# Shaping a minibinder against a bacterial nucleotidyltransferase

A phenylalanine sits on a helical face of this bacterial nucleotidyltransferase, among leucines, alanines, glutamines and glutamates. A 63-residue minibinder lays its first helix across that ring, with a second helix alongside.

Target sequence: MAQNPDVRWRQRFENFQQALAQLLGAAELARTRPLSKLEQQGLIQAFEFTHELAWNTLKDFLARRGNTARIYGARDATREAFAADLIEDGQIWMKMLESRNATTHTYDEATADRMTQDILTRYVTEFEKLRDTLNKIGAEEGE

Starting binder: MEEDEIEALRELIELFKLQLRYYFDRIKENGSSSAIRKARRLAYRFGVIVRELRRLERERRRR

Computed backbone of the complex, before any changes:
Amino acid sequence: MAQNPDVRWRQRFENFQQALAQLLGAAELARTRPLSKLEQQGLIQAFEFTHELAWNTLKDFLARRGNTARIYGARDATREAFAADLIEDGQIWMKMLESRNATTHTYDEATADRMTQDILTRYVTEFEKLRDTLNKIGAEEGE
Amino acid sequence: MEEDEIEALRELIELFKLQLRYYFDRIKENGSSSAIRKARRLAYRFGVIVRELRRLERERRRR
């Protein structure tokens, strides 16, 4: 059943913020010491979930504004969000998609280490920018 | 160190709960095959994490 569009994007955005908080906690731990294998998996999992919630939040937000573009996945959402100035660095967001398409299920330390590096140095900042952008818009619209 | 690891695993469990709720909502909403696959993978990993957390918590109580 479709919900009220304003309720839907706000609920997704709340989930995004909760996932981002988990990601930020894991990122802070990684700055103080090497992560255990399970902790690294947790960091990567938090990234994947945060990104999934981000693009679904953007999709719901754009639909609420009356955007008629067909958004069938994260790539479409990224393109439309960039065009609407909701995200600043489309190239980093497209790289997030590549990171999420990493090989299935076989643990590969080199891939996990590379993803960890990219998460800590690139992706966290982009999520924080999106959080701030949507919080600002939400406050201006009276929620 | 052991307390840090216990807390990190508790935070991971909270993330898994959020993810499972989200994927179940997607499945209920539109039957997403991607969400079904992700939920199955997540449920398996959830069990692994819970068992490890329980092990570490038992070791802490012996001290």

All structures and binding outcomes here are computed, and none has been measured. Every change is made to the binder, and each mutant is compared with the template, the best design so far.

## Tyrosine in place of Leu9, tryptophan in place of Arg26

Is this pair predicted to be favourable for binding?

Result: Unfavourable. Both changes are in the first helix, where Leu9 rests on the target's Leu38 and Arg26 lies near the like-charged target Arg12. The rings may be too bulky, but the mutant has no reliable pose to confirm it.

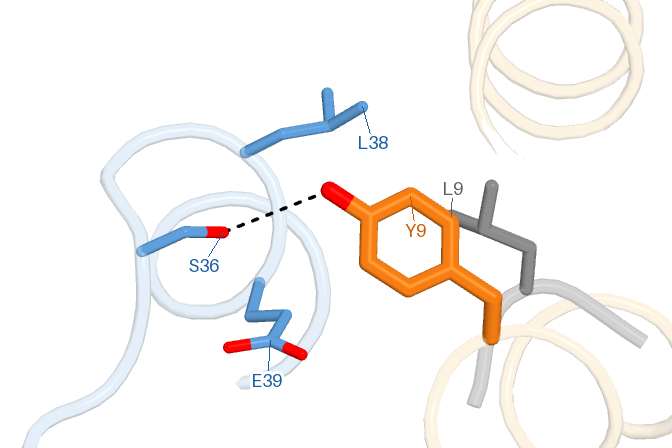
Tyrosine in place of Leu9 near target Ser36, Leu38 and Glu39, with the old side chain gray, the new one orange and target residues blue. In every panel, a dashed line is a polar contact in that particular model; the text goes by what most predictions agree on, which may be fewer bonds.

## Isoleucine in place of Leu15, tyrosine in place of Glu29

Do these changes raise, lower or preserve predicted binding?

Result: They lower it. Leu15 packs against the target's Gln22, Gln45, Ala46 and Phe49, while Glu29 forms a salt bridge with target Arg12. Isoleucine branches closer to the backbone and tyrosine lacks the charge. Either could hurt, and the mutant's placement is uncertain.

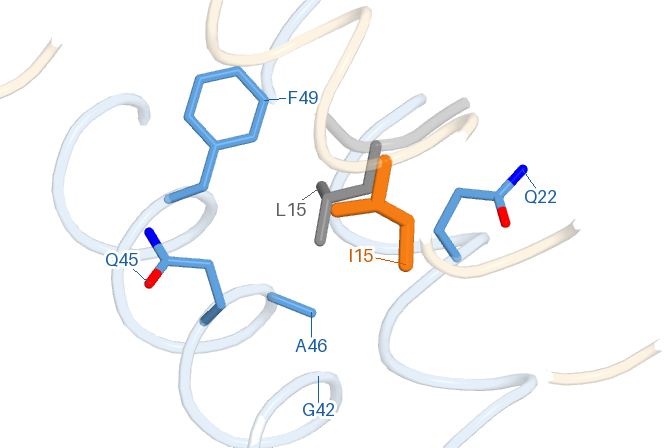
Isoleucine in place of Leu15, with target Gln22, Gln45, Ala46 and Phe49.

## Serine in place of Ile49

Is this mutant expected to bind more tightly than the template?

Result: Yes, and it becomes the template. Serine gives up the second-helix contact that Ile49 makes with target Leu38, and Leu12 leaves target Gly42. However, the binder's Ala8, Tyr22 and Tyr23 gain the target's Leu38, Asn15 and Phe49, respectively. A smaller side chain may let the first helix settle better.

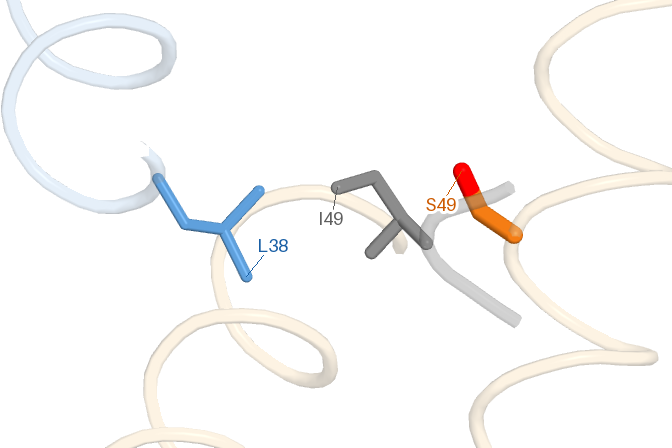
Serine in place of Ile49, beside target Leu38.

## Tyrosine in place of Phe16, methionine in place of Leu18

What does this pair do to the modelled strength of the complex?

Result: It strengthens it, and both changes are kept. Tyr16 preserves the ring's packing on target Gln45. Flexible Met18 still touches target Phe49 and trades target Gln18 for Ala19 and Gln22. The binder shifts, and its Arg41 gains a salt bridge to target Glu48. Neither change can be credited alone.

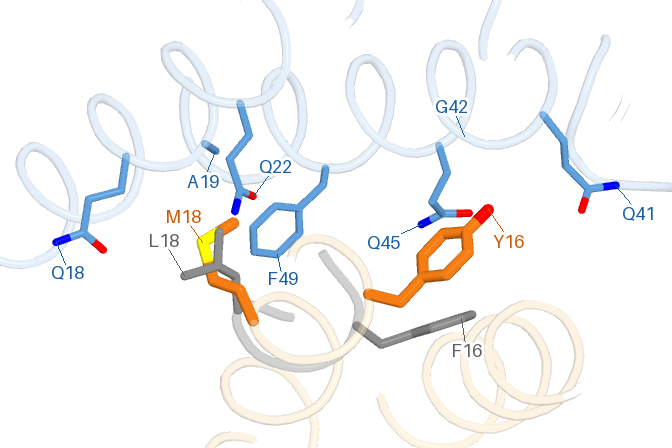
Methionine in place of Leu18 and tyrosine in place of Phe16, with target Gln18, Ala19, Gln22, Gln45 and Phe49.

## Glutamine in place of Arg45

Is this change favourable in the predictions?

Result: Unfavourable. From the second helix, Arg45 hydrogen-bonds to the target's Gln45, whereas the shorter glutamine only leans against it. The binder's Gln19 loses its bond to the same residue, so a weakened polar network is a plausible cause.

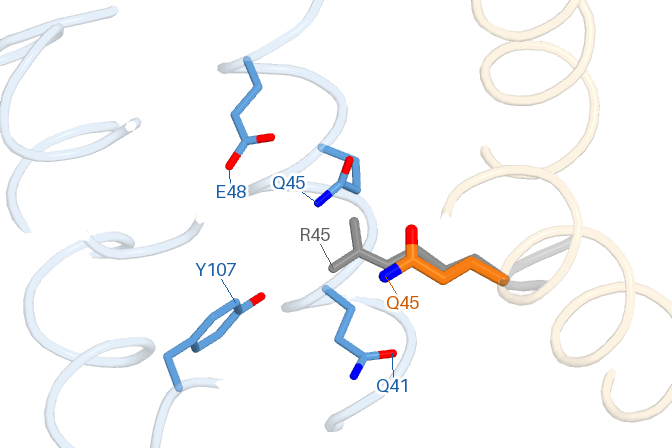
Glutamine in place of Arg45, near target Gln41, Gln45 and Glu48.

## Methionine in place of Arg41

Does this change raise, lower or preserve computed binding?

Result: It lowers it. Arg41, in the second helix, pairs with target Glu48 and hydrogen-bonds to the backbone of target Thr103. Uncharged methionine does neither and only brushes target Gln45, which probably explains the cost.

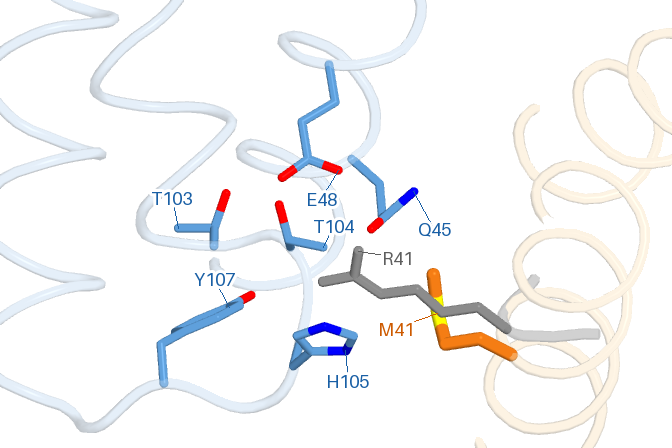
Methionine in place of Arg41, with target Gln45, Glu48 and Thr103.

## Alanine in place of Tyr22

Is this mutant predicted to bind more tightly?

Result: No, binding is far weaker. Tyr22 covers the target's Phe49 and Leu53 and hydrogen-bonds to its Arg12. Alanine's methyl group cannot replace the ring or hydroxyl, and no dependable pose remains, suggesting that this tyrosine anchors the first helix.

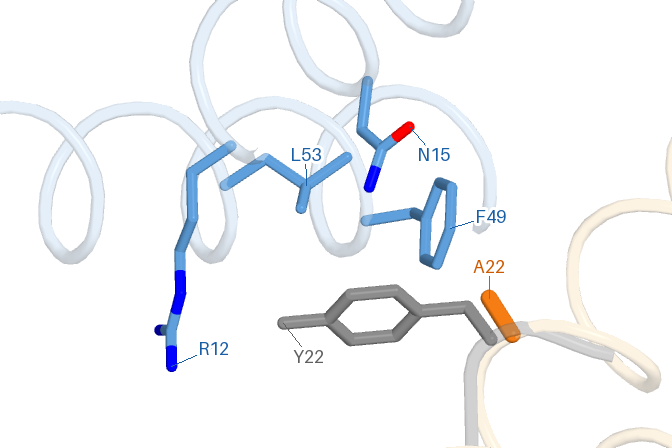
Alanine in place of Tyr22, with target Arg12, Phe49 and Leu53.

## Tryptophan in place of Asp4, glutamine in place of Leu12, threonine in place of Arg45

What do these changes do to the complex's predicted strength?

Result: They weaken it greatly. Trp4 packs on the target's Leu29 and Arg33 but sacrifices the salt bridge from Asp4 to that arginine. Polar Gln12 hardly reaches target Gly42, which Leu12 covers. Thr45 keeps the hydrogen bond to target Gln45, making the other two changes the likelier suspects.

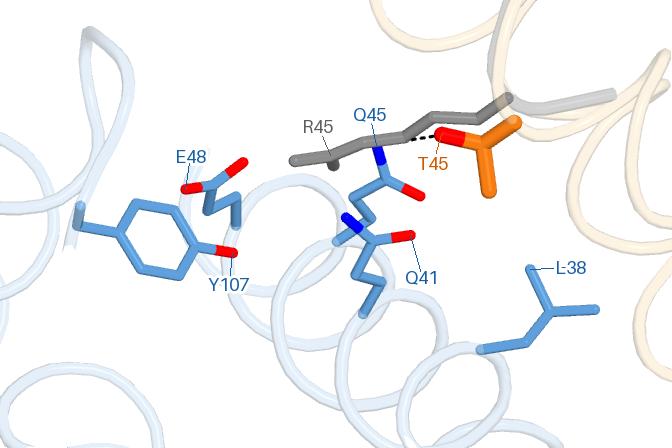
Threonine in place of Arg45, near target Gln41, Gln45 and Glu48.

## Arginine in place of Gln19, glutamate in place of Tyr22

Is this pair computed to be favourable?

Result: Strongly unfavourable. Gln19 hydrogen-bonds to target Gln45 and, like Tyr22, lies against target Phe49. The mutant brings charges to this hydrophobic patch and cannot be placed with confidence. Given the alanine mutant, losing Tyr22 could be explanation enough.

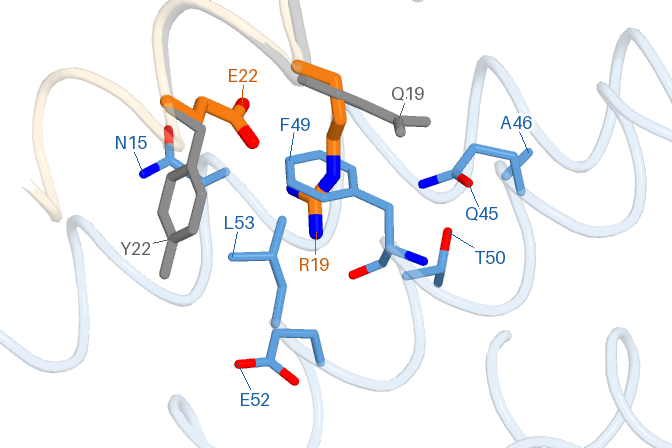
Arginine in place of Gln19 and glutamate in place of Tyr22, laid onto the earlier design's pose beside target Gln45, Phe49 and Leu53.

## Leucine in place of Ala8, histidine in place of Glu11, methionine in place of Arg41

Do these changes raise, lower or preserve modelled binding?

Result: They raise it greatly, and all three enter the template. Ala8 touches only Glu39 on the target, while the larger Leu8 also reaches Ala26 and Leu29. Glu11 has no lasting contact, but His11 hydrogen-bonds to target Gln22 and lies over target Gly25 and Ala26, whose small size leaves room for a ring.

The binder shifts, and Met41 packs on target Gln45, giving up arginine's polar bonds. Since that change is unfavourable alone, the gain probably comes from Leu8, His11 or both.

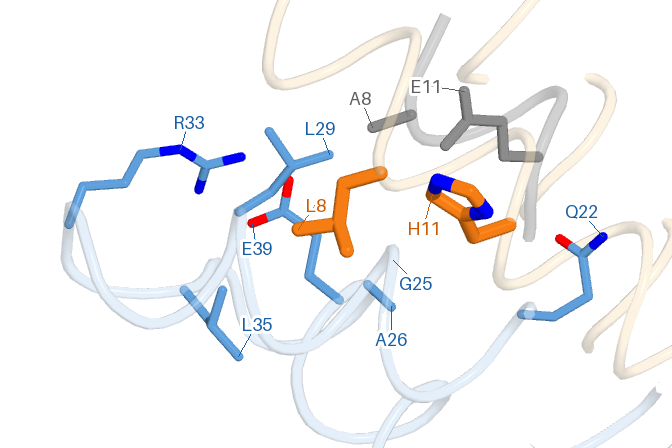
Leucine in place of Ala8 and histidine in place of Glu11, with target Gln22, Gly25, Ala26, Leu29 and Glu39.

## Alanine in place of Glu7, valine in place of Glu14

Is tighter binding expected from this mutant?

Result: No, it is essentially unchanged, so the template stays. Ala7 retains little of Glu7's contact with target Leu29, and Val14 packs on target Gln22 as Glu14 does. Neither glutamate's charge appears important here.

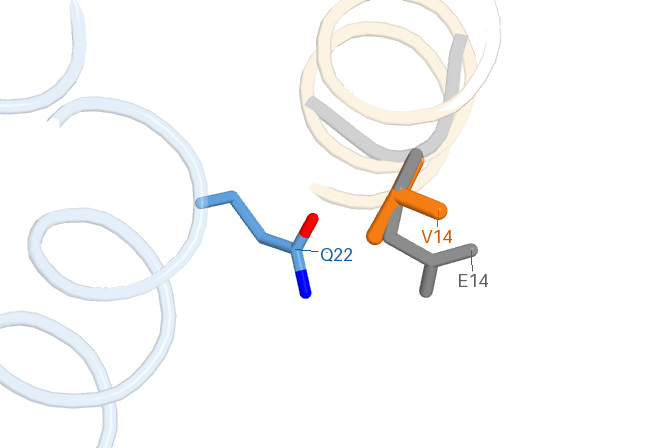
Valine in place of Glu14, beside target Gln22.

## Tyrosine in place of Leu12, tyrosine in place of Gln19

What does this pair do to the computed strength of the complex?

Result: It weakens it sharply. Tyr12 keeps leucine's contacts with target Glu39 and Gly42 and adds backbone hydrogen bonds to target Glu39 and Leu43. Yet the binder's Tyr16 loses target Gly42 and Gln45, perhaps through crowding. Tyr19 still touches target Phe49 but drops the hydrogen bond to target Gln45.

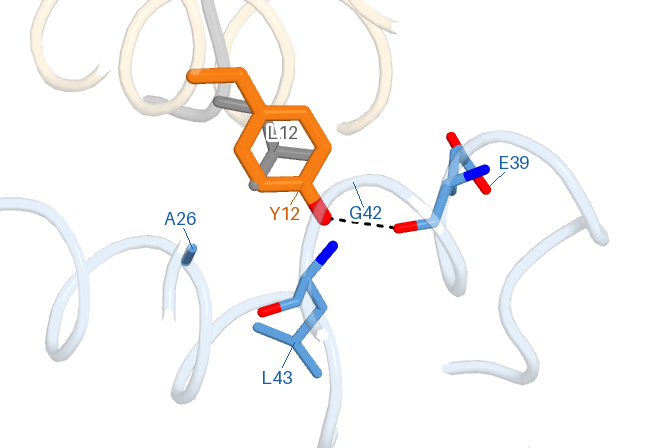
Tyrosine in place of Leu12, with target Ala26, Glu39, Gly42 and Leu43.

## Asparagine in place of His11, isoleucine in place of Glu52

Do the predictions find this pair favourable?

Result: Strongly unfavourable. Asn11 touches target Gln22 but loses histidine's hydrogen bond and its cover of target Gly25 and Ala26. In the second helix, Ile52 packs on target Leu38 just as glutamate does. That points toward position 11, without isolating it.

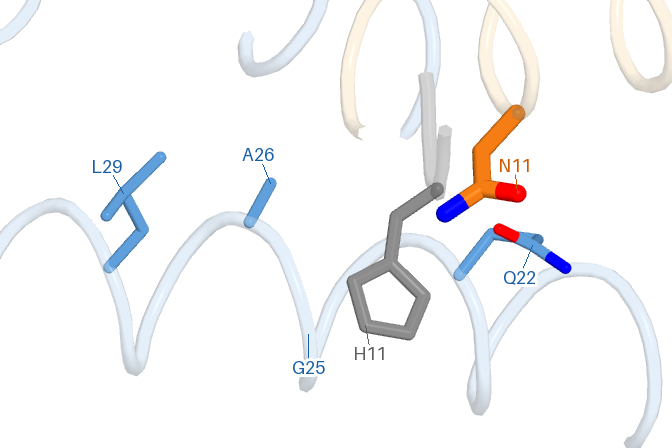
Asparagine in place of His11, with target Gln22, Gly25 and Ala26.

## Alanine in place of Leu15, glutamate in place of Lys38, valine in place of Leu42

Do these changes raise, lower or preserve predicted binding?

Result: They preserve it, and the template stays. Ala15 gives up most of leucine's packing on the target's Ala19, Gln22, Leu23 and Ala46. Glu38 loses lysine's salt bridge to target Glu48, and Val42, like Leu42, only grazes target Gln45. The contacts do not explain why these losses are tolerated.

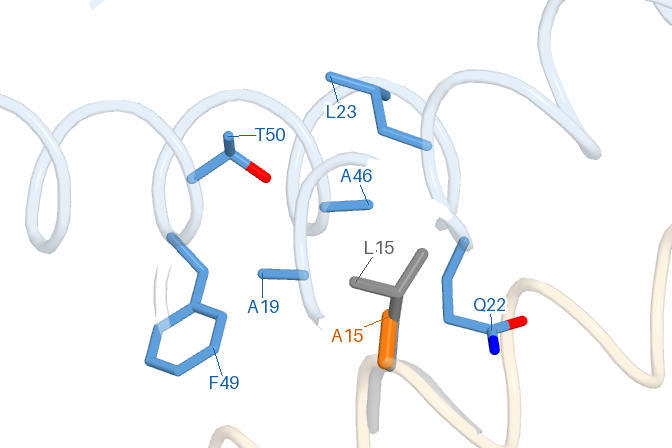
Alanine in place of Leu15, with target Ala19, Gln22, Leu23 and Ala46.

## Glutamine in place of Glu5, tyrosine in place of Gln19

Is this mutant modelled to bind more tightly?

Result: No, binding is weaker. Gln5 removes a negative charge near target Glu39, which would ordinarily help. But Tyr19, though still against target Phe49, makes no hydrogen bond to target Gln45, and the binder's Arg45 loses its bond there too. Those losses may outweigh any relief.

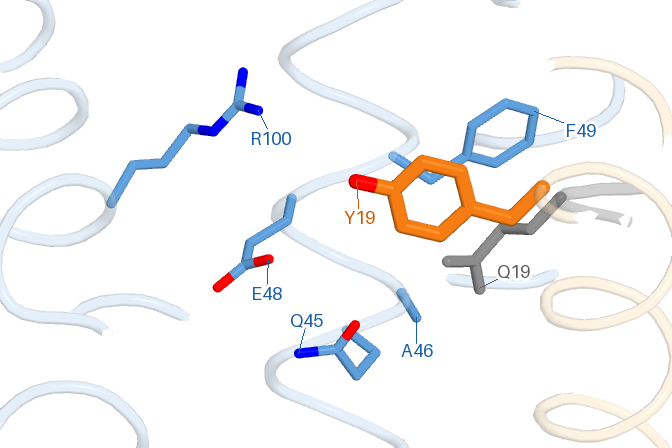
Tyrosine in place of Gln19, near target Gln45, Glu48 and Phe49.

## Tyrosine in place of Gln19, methionine in place of Val48

What do these changes do to the complex's expected strength?

Result: They weaken it greatly. Tyr19 again keeps target Phe49 without bonding to target Gln45, and Met48 loses valine's second-helix contact with target Leu38. Every mutant containing Tyr19 fares worse, which implicates it, although it is never tried alone.

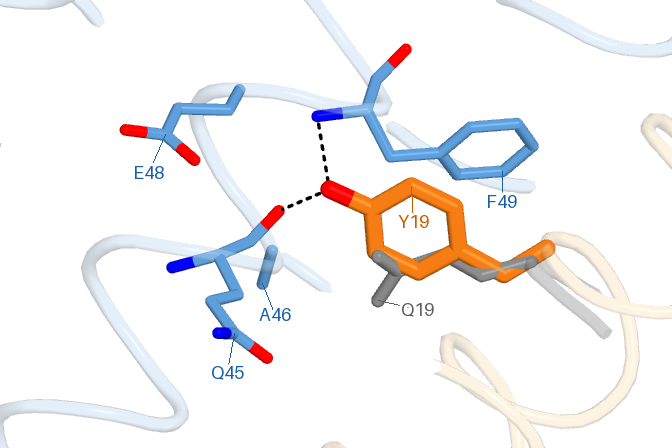
Tyrosine in place of Gln19, with target Gln45, Ala46 and Phe49.

## The final design

The best design carries Leu8, His11, Tyr16, Met18, Met41 and Ser49. It is predicted to bind far better than the starting binder, with a confidently modelled interface.

Final binder: MEEDEIELLRHLIELYKMQLRYYFDRIKENGSSSAIRKARMLAYRFGVSVRELRRLERERRRR

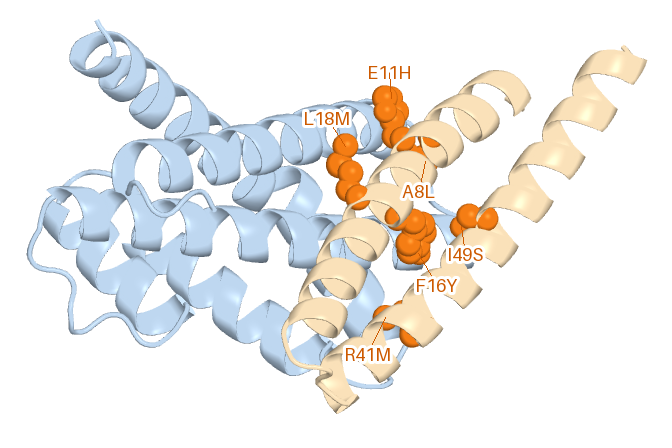
The whole final complex, with the target pale blue, the binder pale orange and side chains that differ from the start as orange spheres.

## What this target wants from a binder

The predictions favour a first helix that carries most of the interface. At one end, they prefer Tyr22's ring over the target's Phe49 and Leu53. At the other, they favour hydrophobic Leu8 against target Ala26 and Leu29, together with His11, which both packs and hydrogen-bonds to target Gln22. Between these ends, Leu12 fits over target Gly42, while Tyr16 and Met18 help as a pair.

The target's Gln45 appears to want hydrogen-bond partners, supplied by the binder's Gln19 and Arg45. Serine is preferred to isoleucine at binder position 49, and positions 7, 14, 15, 38 and 42 tolerate the combinations tried.

The predictions argue against removing Tyr22 or putting glutamine in place of Arg45. On evidence from combined changes, they also disfavour tyrosine or arginine at binder position 19, glutamine or tyrosine at 12, and asparagine at 11.